The target was an organic solvent tolerance-like N-terminal domain-containing protein from Gammaproteobacteria, possibly a single domain of it. The site comprised several β-strands and adjoining loops, and the binder was a 116-residue nanobody.

Target sequence: MIKKILSLFLACSLYAGEPDDLVINSDKVNIANNENKVIFSENISIDSGMVLINANKAIYDNDTKIIEITGNPSSLKSLDNKKDFYGSASKIVFYNNEKVHLIGNAKMKYDNMTISSEKIIFSPSSGFIESN

Starting nanobody: QVQLVESGGGLVQPRGSLRLSCAASGFTGLPDLVSWYRQAPGKEREMVSTIIELVKNTNYSDSVKGRFTISRDNAKNTVYLHMNSLKPEDTAVYYCNAQEGPLNPWGQGTQVTVSS

Here is the predicted structure of the unmutated complex.
């Protein structure tokens, strides 16, 4: 069971389109070519395959691929029904599924735990949470 | 050495359709961020549509939303603009533009003329 799936996964994962696509949707988009950035505004949703982030503004840096997200507040939640986490903050910095920063009145609920801090570092892939 | 070449423009009747192509060469693959702009006589160049592959985003100006569709074909290193329900107000030179690192090339443009 697991070995056959893992073997196919390893052989095809580079070209089979693993569901780790990053999708940004918004009502408005502005291109800041001179700064190599894309500004998304109004009704922002960011789907990383593991989390869904909702916000009012997101800045995509086309050089670093880092997304800086702001809202009143910005929110983050799990996309897997078997995992139950939720977070909010004034700003979320999405580096990848390994590292997300929640900054400014940051709150995180995970496995019946609640964490409040000025900054929370969260790894969607591992579930690691660090504060202050 | 990087180059963008537009094609597919022409004369078309109102409510007609055209497909514009933007062929990229000299890049390592098709750039992530590709946009279509247009410029009508006596007007400033304006954004029409943008595609950003890494975040699966397409965007359209209000004047073309619902009528135009941007798409890409990575195997052909080409971005398309499918234009439907064309209006005389769509008459312009259409340019493609890409951003890849410090490079921000423009094509030479393709004329679209919608008869009135």
């Amino acid at each position: 069971m697991i070995k056959k799936i893992l073997s196919l996964f390893l052989a095809c994962s580079l070209y089979a389109g693993e569901p780790d696509d990053l999708v940004i949707n918004s009502d408005k988009v502005n291109i800041a070519n001179n700064e190599n950035k894309v500004i998304f505004s109004e009704n922002i949703s960011i789907d990383s395959g593991m989390v869904l982030i909702n916000a009012n503004k997101a800045i995509y840096d086309n050089d670093t691929k880092i997304i800086e997200i702001t809202g009143n507040p910005s929110s983050l939640k799990s996309l897997d029904n078997k995992k139950d986490f939720y977070g909010s903050a004034s700003k979320i910095v999405f580096y990848n599924n390994e590292k997300v920063h929640l900054i400014g009145n940051a709150k995180m609920k995970y496995d019946n735990m609640t964490i409040s801090s000025e900054k929370i570092i969260f790894s969607p892939s591992s579930g690691f949470i660090e504060s202050n | 050495q990087v180059q963008l070449v537009e094609s597919g423009g022409g004369l078309v009747q109102p409510r007609g359709s055209l497909r514009l192509s933007c062929a990229a060469s000299g890049f390592t693959g098709l750039p992530d961020l590709v946009s279509w702009y247009r410029q009508a006589p006596g007007k400033e160049r304006e954004m029409v549509s943008t595609i950003i592959e890494l975040v699966k985003n397409t965007n359209y100006s209000d004047s073309v939303k619902g009528r135009f569709t941007i798409s890409r074909d990575n195997a052909k290193n080409t971005v398309y603009l499918h234009m439907n329900s064309l209006k005389p107000e769509d008459t312009a030179v259409y340019y493609c533009n890409a951003q890849e690192g410090p490079l921000n090339p423009w094509g030479q443009g393709t004329q679209v003329t919608v008869s009135s």

Residues are numbered sequentially along each chain, not by an antibody convention. The target's strands presented Ile24, Val29, Ile31, Val38, Phe40 and Tyr60, bordered by polar loop residues such as Asp27, Asn36 and Asn62. The nanobody initially met this surface mainly through its second complementarity-determining region (CDR2).

All structures and binding changes were computational predictions, not measurements. Each candidate introduced two substitutions into the parent sequence, the best design up to that point.

Judged against the starting sequence, Lys56 to Phe with Asn57 to Ile conferred greatly diminished predicted binding. In CDR2, Lys56 had rested against target Asp21 and Val23, while Asn57 had touched target Phe40 and hydrogen-bonded to the Ile24 backbone. An isoleucine side chain cannot form that bond, but the candidate could not be placed reliably, leaving the cause uncertain.

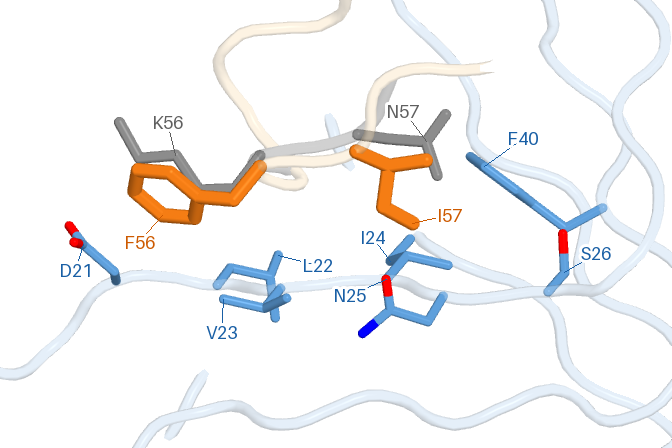
Lys56 to Phe and Asn57 to Ile on the parent's pose, with old side chains gray, new ones orange, and target residues including Asp21, Ile24 and Phe40 blue. Throughout, dashed lines are the polar contacts of just the one model drawn; a bond that most other predictions lack is treated as absent in the text.

Introduced into the same parent, Asp32 to Ser with Val55 to Phe was a neutral change for modelled binding. Asp32, in CDR1, had only grazed the target, and serine made no lasting contact. Phe55 kept valine's backbone hydrogen bond to target Ile24 and its packing against Leu22, Ile24 and Tyr60, and added Phe40. Gains and losses elsewhere may have cancelled, and the parent was retained.

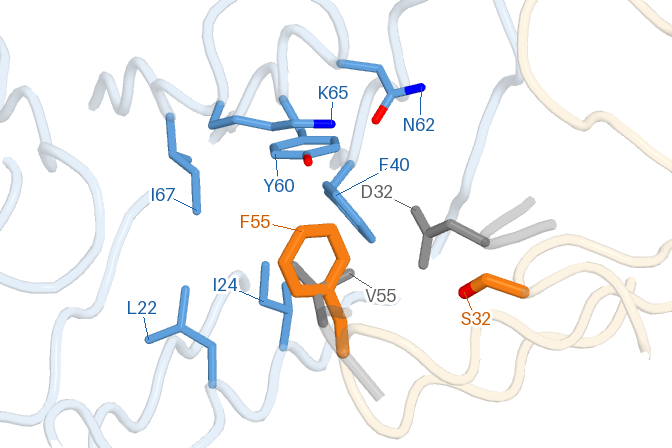
Asp32 to Ser and Val55 to Phe near target Ile24, Phe40 and Tyr60.

Val55 to Asn with Gln99 to Leu rendered the binder far less sticky in the prediction. No dependable binding geometry emerged. Asparagine plausibly suited valine's hydrophobic surroundings poorly, although replacing Gln99, which had touched target Asn36 from CDR3, could also have mattered.

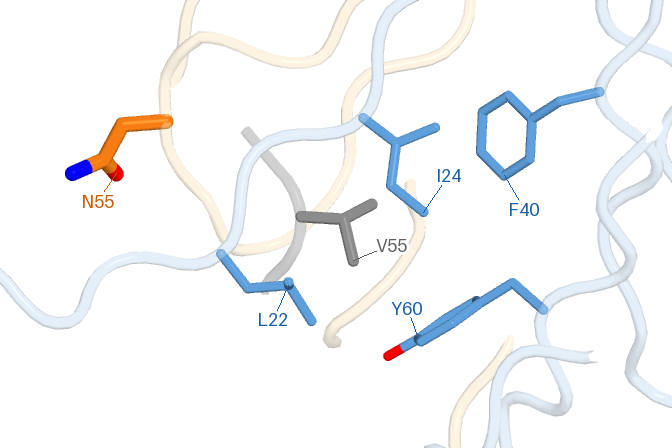
Val55 to Asn on the parent's pose, beside target Leu22, Ile24 and Tyr60.

With Lys56 to Met and Asn57 to Leu, the binder was expected to grip the target much worse. Its position was unresolved. Hydrophobic side chains had again replaced both a positive charge near target Asp21 and a hydrogen-bond partner for target Ile24, suggesting that at least one was useful.

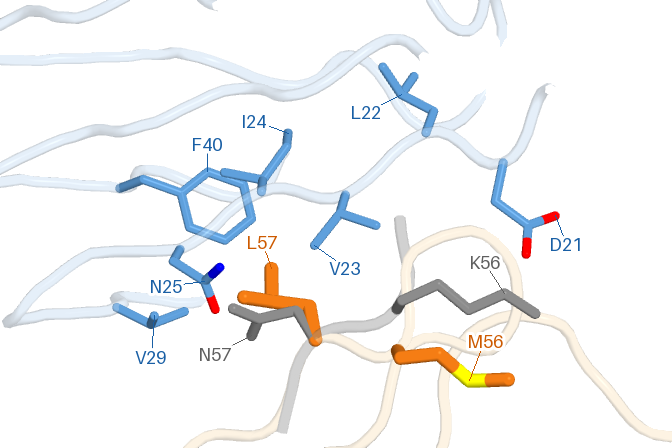
Lys56 to Met and Asn57 to Leu on the parent's pose, near target Asp21, Ile24 and Phe40.

Relative to the parent sequence, Lys56 to Gly with Gln99 to His sharply reduced computed binding. Glycine removed the side chain lying against target Asp21 and Val23 and may have loosened CDR2. Without a credible complex, histidine's effect near target Asn36 could not be assessed.

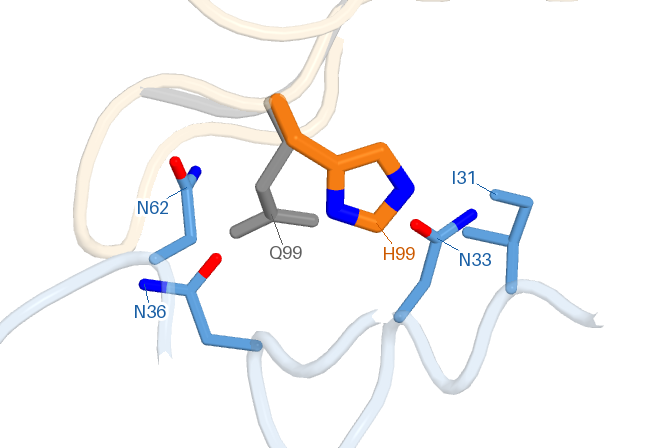
Gln99 to His on the parent's pose, near target Asn33 and Asn36.

Leu54 to Phe with Asn57 to Tyr was an improvement for predicted binding. Leu54 had contacted target Lys65, whereas phenylalanine also reached Leu22 and Tyr60. Tyr57 exchanged the bond to target Ile24 for one to Ser26 and lay against Val29 as well as Phe40. Both rings probably covered the hydrophobic strands more fully. Binder Asp32 also gained a salt bridge to target Lys65, and this candidate became the parent sequence.

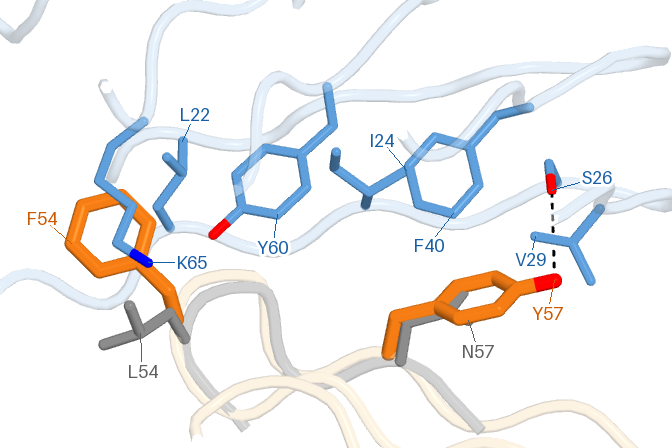
Leu54 to Phe and Asn57 to Tyr among target Ser26, Phe40 and Tyr60.

Phe54 to Arg with Val55 to Ile left the modelled binder much less sticky. The nanobody bound in a different orientation: residue 54 left target Leu22, Tyr60 and Lys65 for Ile31, and residue 55 lost its backbone bond to target Ile24. A positive charge near target Lys65, or isoleucine's extra bulk, may have disfavored the earlier arrangement.

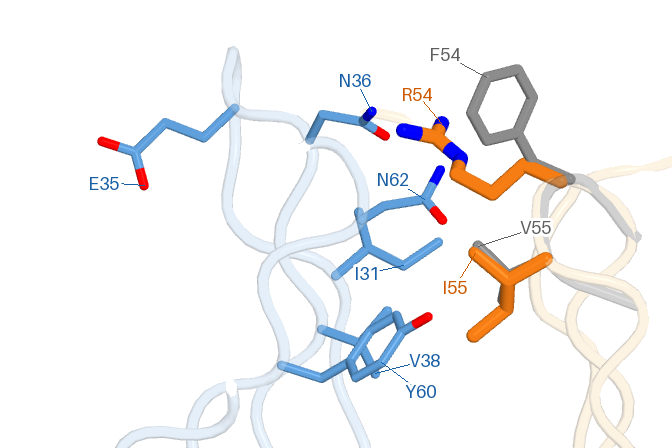
Phe54 to Arg and Val55 to Ile near target Ile31, Tyr60 and Asn62, with the parent overlaid on the candidate's pose.

With Asp32 to Glu and Leu33 to Gln, the predicted grip was far worse. In CDR1, Glu32 preserved a hydrogen bond to target Tyr60 but not the salt bridge to Lys65. Leu33 had nestled against target Ile31, Val38 and Asn62, whereas glutamine hydrogen-bonded to target Asn33 and Asn62. The binder shifted, and the polar contacts apparently did not repay what was lost.

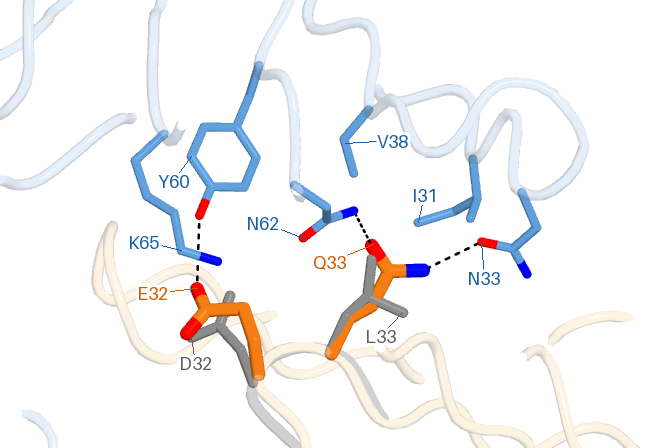
Asp32 to Glu and Leu33 to Gln near target Ile31, Tyr60 and Asn62, with the parent overlaid on the candidate's pose.

Compared with the parent, Ile52 to Ser with Asn104 to Tyr conferred much weaker computed binding. Ile52 had joined CDR2 to target Val38, Phe40 and Tyr60, and Asn104 in CDR3 had touched target Asn33. Small, polar serine would probably leave that hydrophobic patch underfilled, though no trustworthy placement was available to show it.

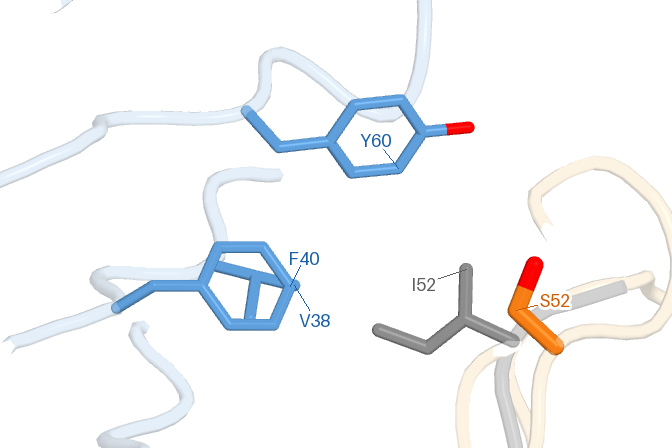
Ile52 to Ser on the parent's pose, facing target Val38, Phe40 and Tyr60.

Introduced together, Asn59 to Trp and Gln99 to Arg were a gain for modelled binding. Trp59, in CDR2, maintained contact with target Val29 and added a hydrogen bond to the Asp27 backbone. Residue 99 gave up packing against target Asn33 and Asn36, moved its hydrogen bond from the backbone of target Asn33 to that of Ala32, and stayed bonded to Asn62. Both new side chains are far-reaching donors, plausibly suited to exposed loop carbonyls. Both were carried forward.

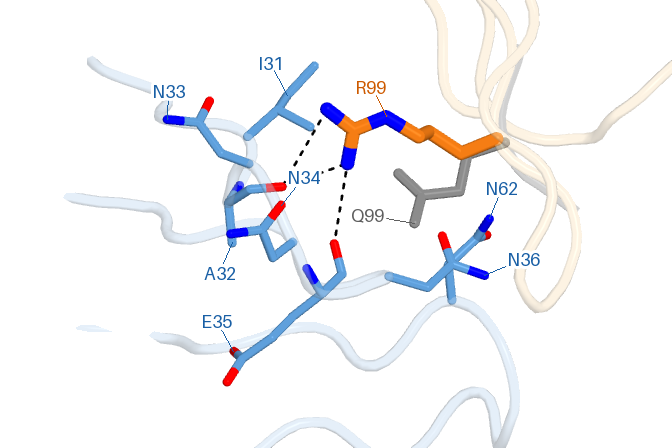
Gln99 to Arg beside target Ala32, Asn33 and Asn62.

Phe54 to Met with Asn104 to Gly was predicted to make the binder far less sticky. Methionine kept target Tyr60 but traded Leu22 and Lys65 for Ile67 and Asn96, and binder Asp32 lost its salt bridge. Since residue 104 had little contact before or after, the missing ring seemed the likelier cause, although glycine might have loosened CDR3.

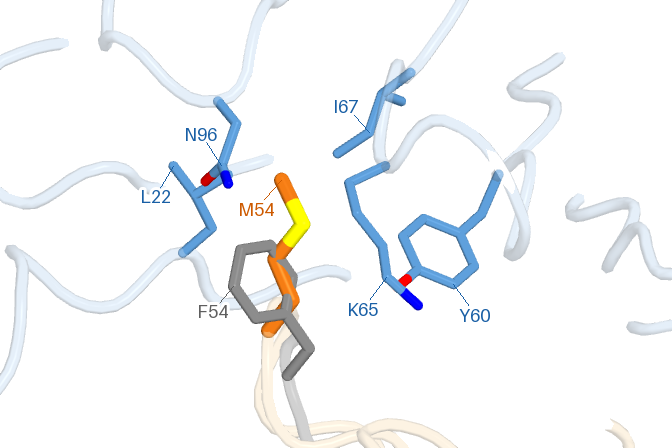
Phe54 to Met among target Leu22, Tyr60, Lys65 and Ile67.

With Lys56 to Arg and Tyr57 to His, the modelled binder gripped much worse. Arginine, like lysine, touched target Val23. Histidine retained target Val29 and Phe40 but bonded to the backbone of Ile24 instead of Ser26, and binder Trp59 lost its bond to target Asp27. The smaller ring may have supported this stretch of CDR2 less well.

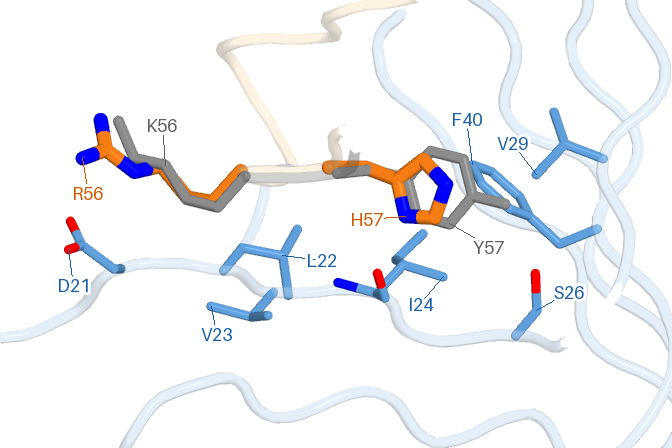
Lys56 to Arg and Tyr57 to His near target Val23, Ile24 and Ser26.

Judged against the parent sequence, Phe54 to Leu with Val55 to Ile greatly diminished predicted binding. Of the ring's target partners, leucine kept only Tyr60. Ile55 gained target Phe40 and Ile67 but lost the backbone bond to Ile24 as the binder shifted. Extra hydrophobic contact seemingly could not offset these losses.

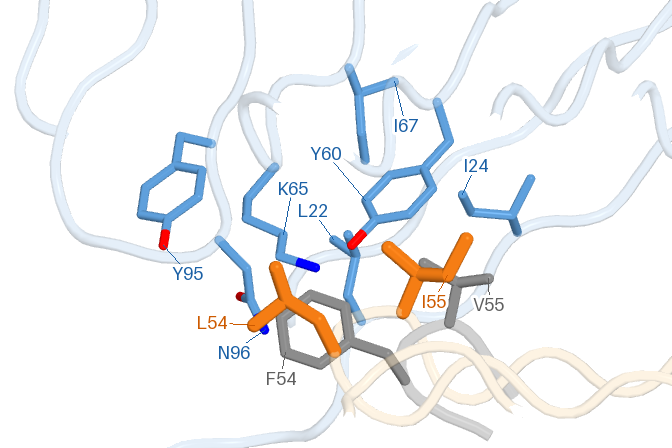
Phe54 to Leu and Val55 to Ile near target Leu22, Ile24 and Tyr60.

Tyr57 to Ser with Arg99 to Ser was a setback for computed binding. Ser57 touched target Phe40 and bonded to the Ile24 backbone but no longer reached Ser26 or Val29. Ser99 kept its main-chain bond to target Asn62, while the bond to Ala32 disappeared. Serine was probably too short at one or both positions.

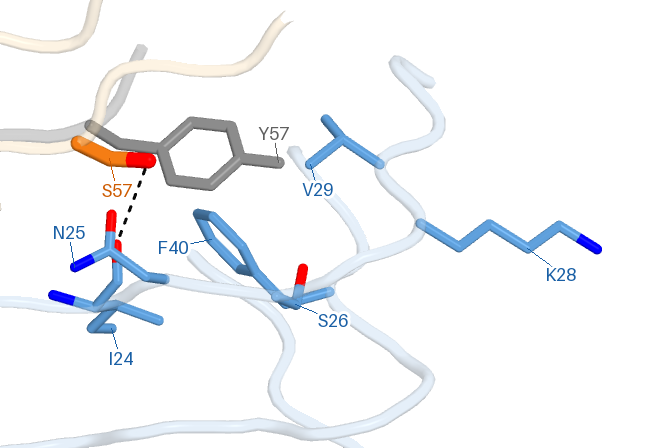
Tyr57 to Ser beside target Ile24, Ser26, Val29 and Phe40.

Asp32 to Asn with Tyr57 to Phe rendered the binder stickier in the prediction. Asn32 gave up the salt bridge to target Lys65 but hydrogen-bonded to Asn62 as well as Tyr60. Phe57 lost the bond to target Ser26 while still covering Ser26, Val29 and Phe40, suggesting that the ring mattered more than the hydroxyl. Neither substitution could be credited alone, and both entered the parent sequence.

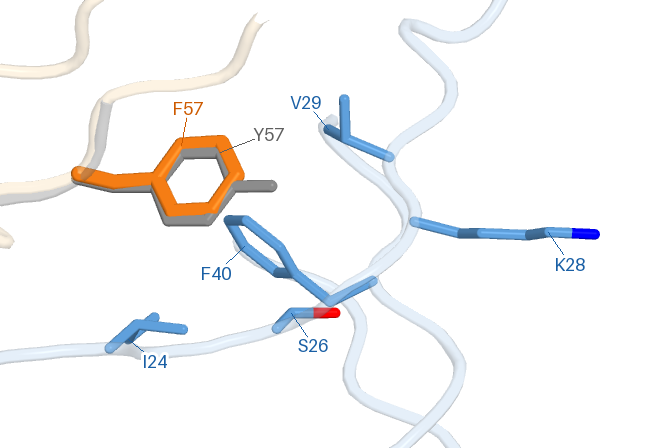
Tyr57 to Phe beside target Ser26, Val29 and Phe40.

With Leu33 to Tyr and Val55 to Trp, the expected grip was far worse. Leu33 had fitted against target Ile31, Val38 and Asn62, and Val55 against target Leu22, Ile24 and Tyr60. The large rings may have overcrowded either site, but the complex was too uncertain to tell.

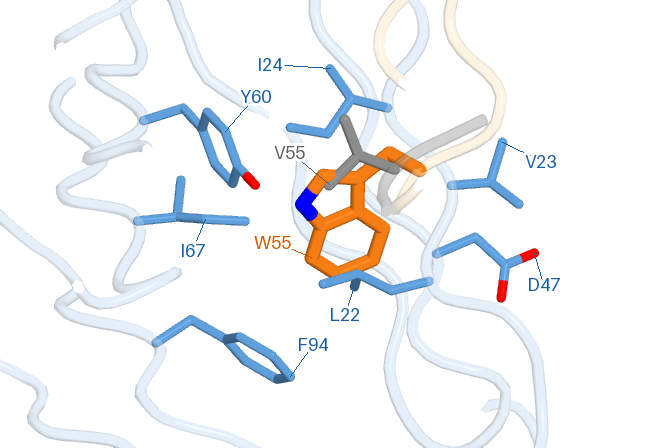
Val55 to Trp on the parent's pose, near target Leu22, Ile24 and Tyr60.

The best design therefore combined Asp32 to Asn, Leu54 to Phe, Asn57 to Phe, Asn59 to Trp and Gln99 to Arg. Its predicted binding was far better than that of the starting nanobody, and its interface was modelled with confidence.

Final sequence: QVQLVESGGGLVQPRGSLRLSCAASGFTGLPNLVSWYRQAPGKEREMVSTIIEFVKFTWYSDSVKGRFTISRDNAKNTVYLHMNSLKPEDTAVYYCNAREGPLNPWGQGTQVTVSS

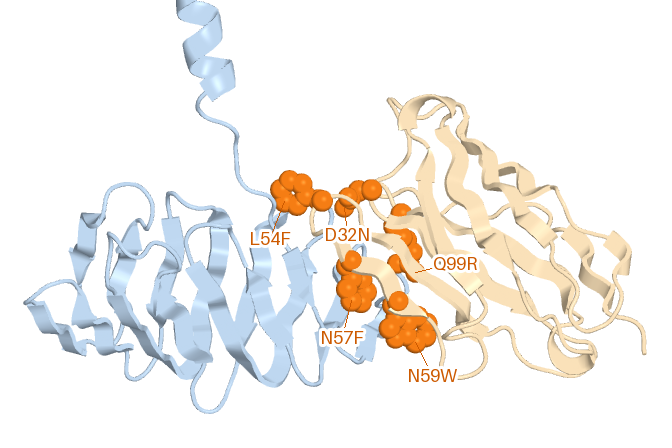
The final complex, with the target pale blue, the binder pale orange and the substituted side chains as orange spheres.

Overall, the predictions favored a hydrophobic CDR2 across the target's strands: Ile52 against target Val38 and Tyr60, Phe54 against target Leu22, Tyr60 and Lys65, and phenylalanine or tyrosine at 57 over target Val29 and Phe40. Val55 supplied a backbone bond to target Ile24, which phenylalanine also preserved, while Leu33 covered target Ile31 and Val38. Around this core they favored hydrogen-bond donors, with Asn32 meeting target Tyr60 and Asn62, and Trp59 and Arg99 reaching the target's loop backbone.

Because substitutions came in pairs, the individual warnings remained inferences. The predictions disfavored binders that replaced Lys56 or Leu33, put serine at 52, removed the ring at 54, placed asparagine, isoleucine or tryptophan at 55, or used an aliphatic residue, serine or histidine at 57.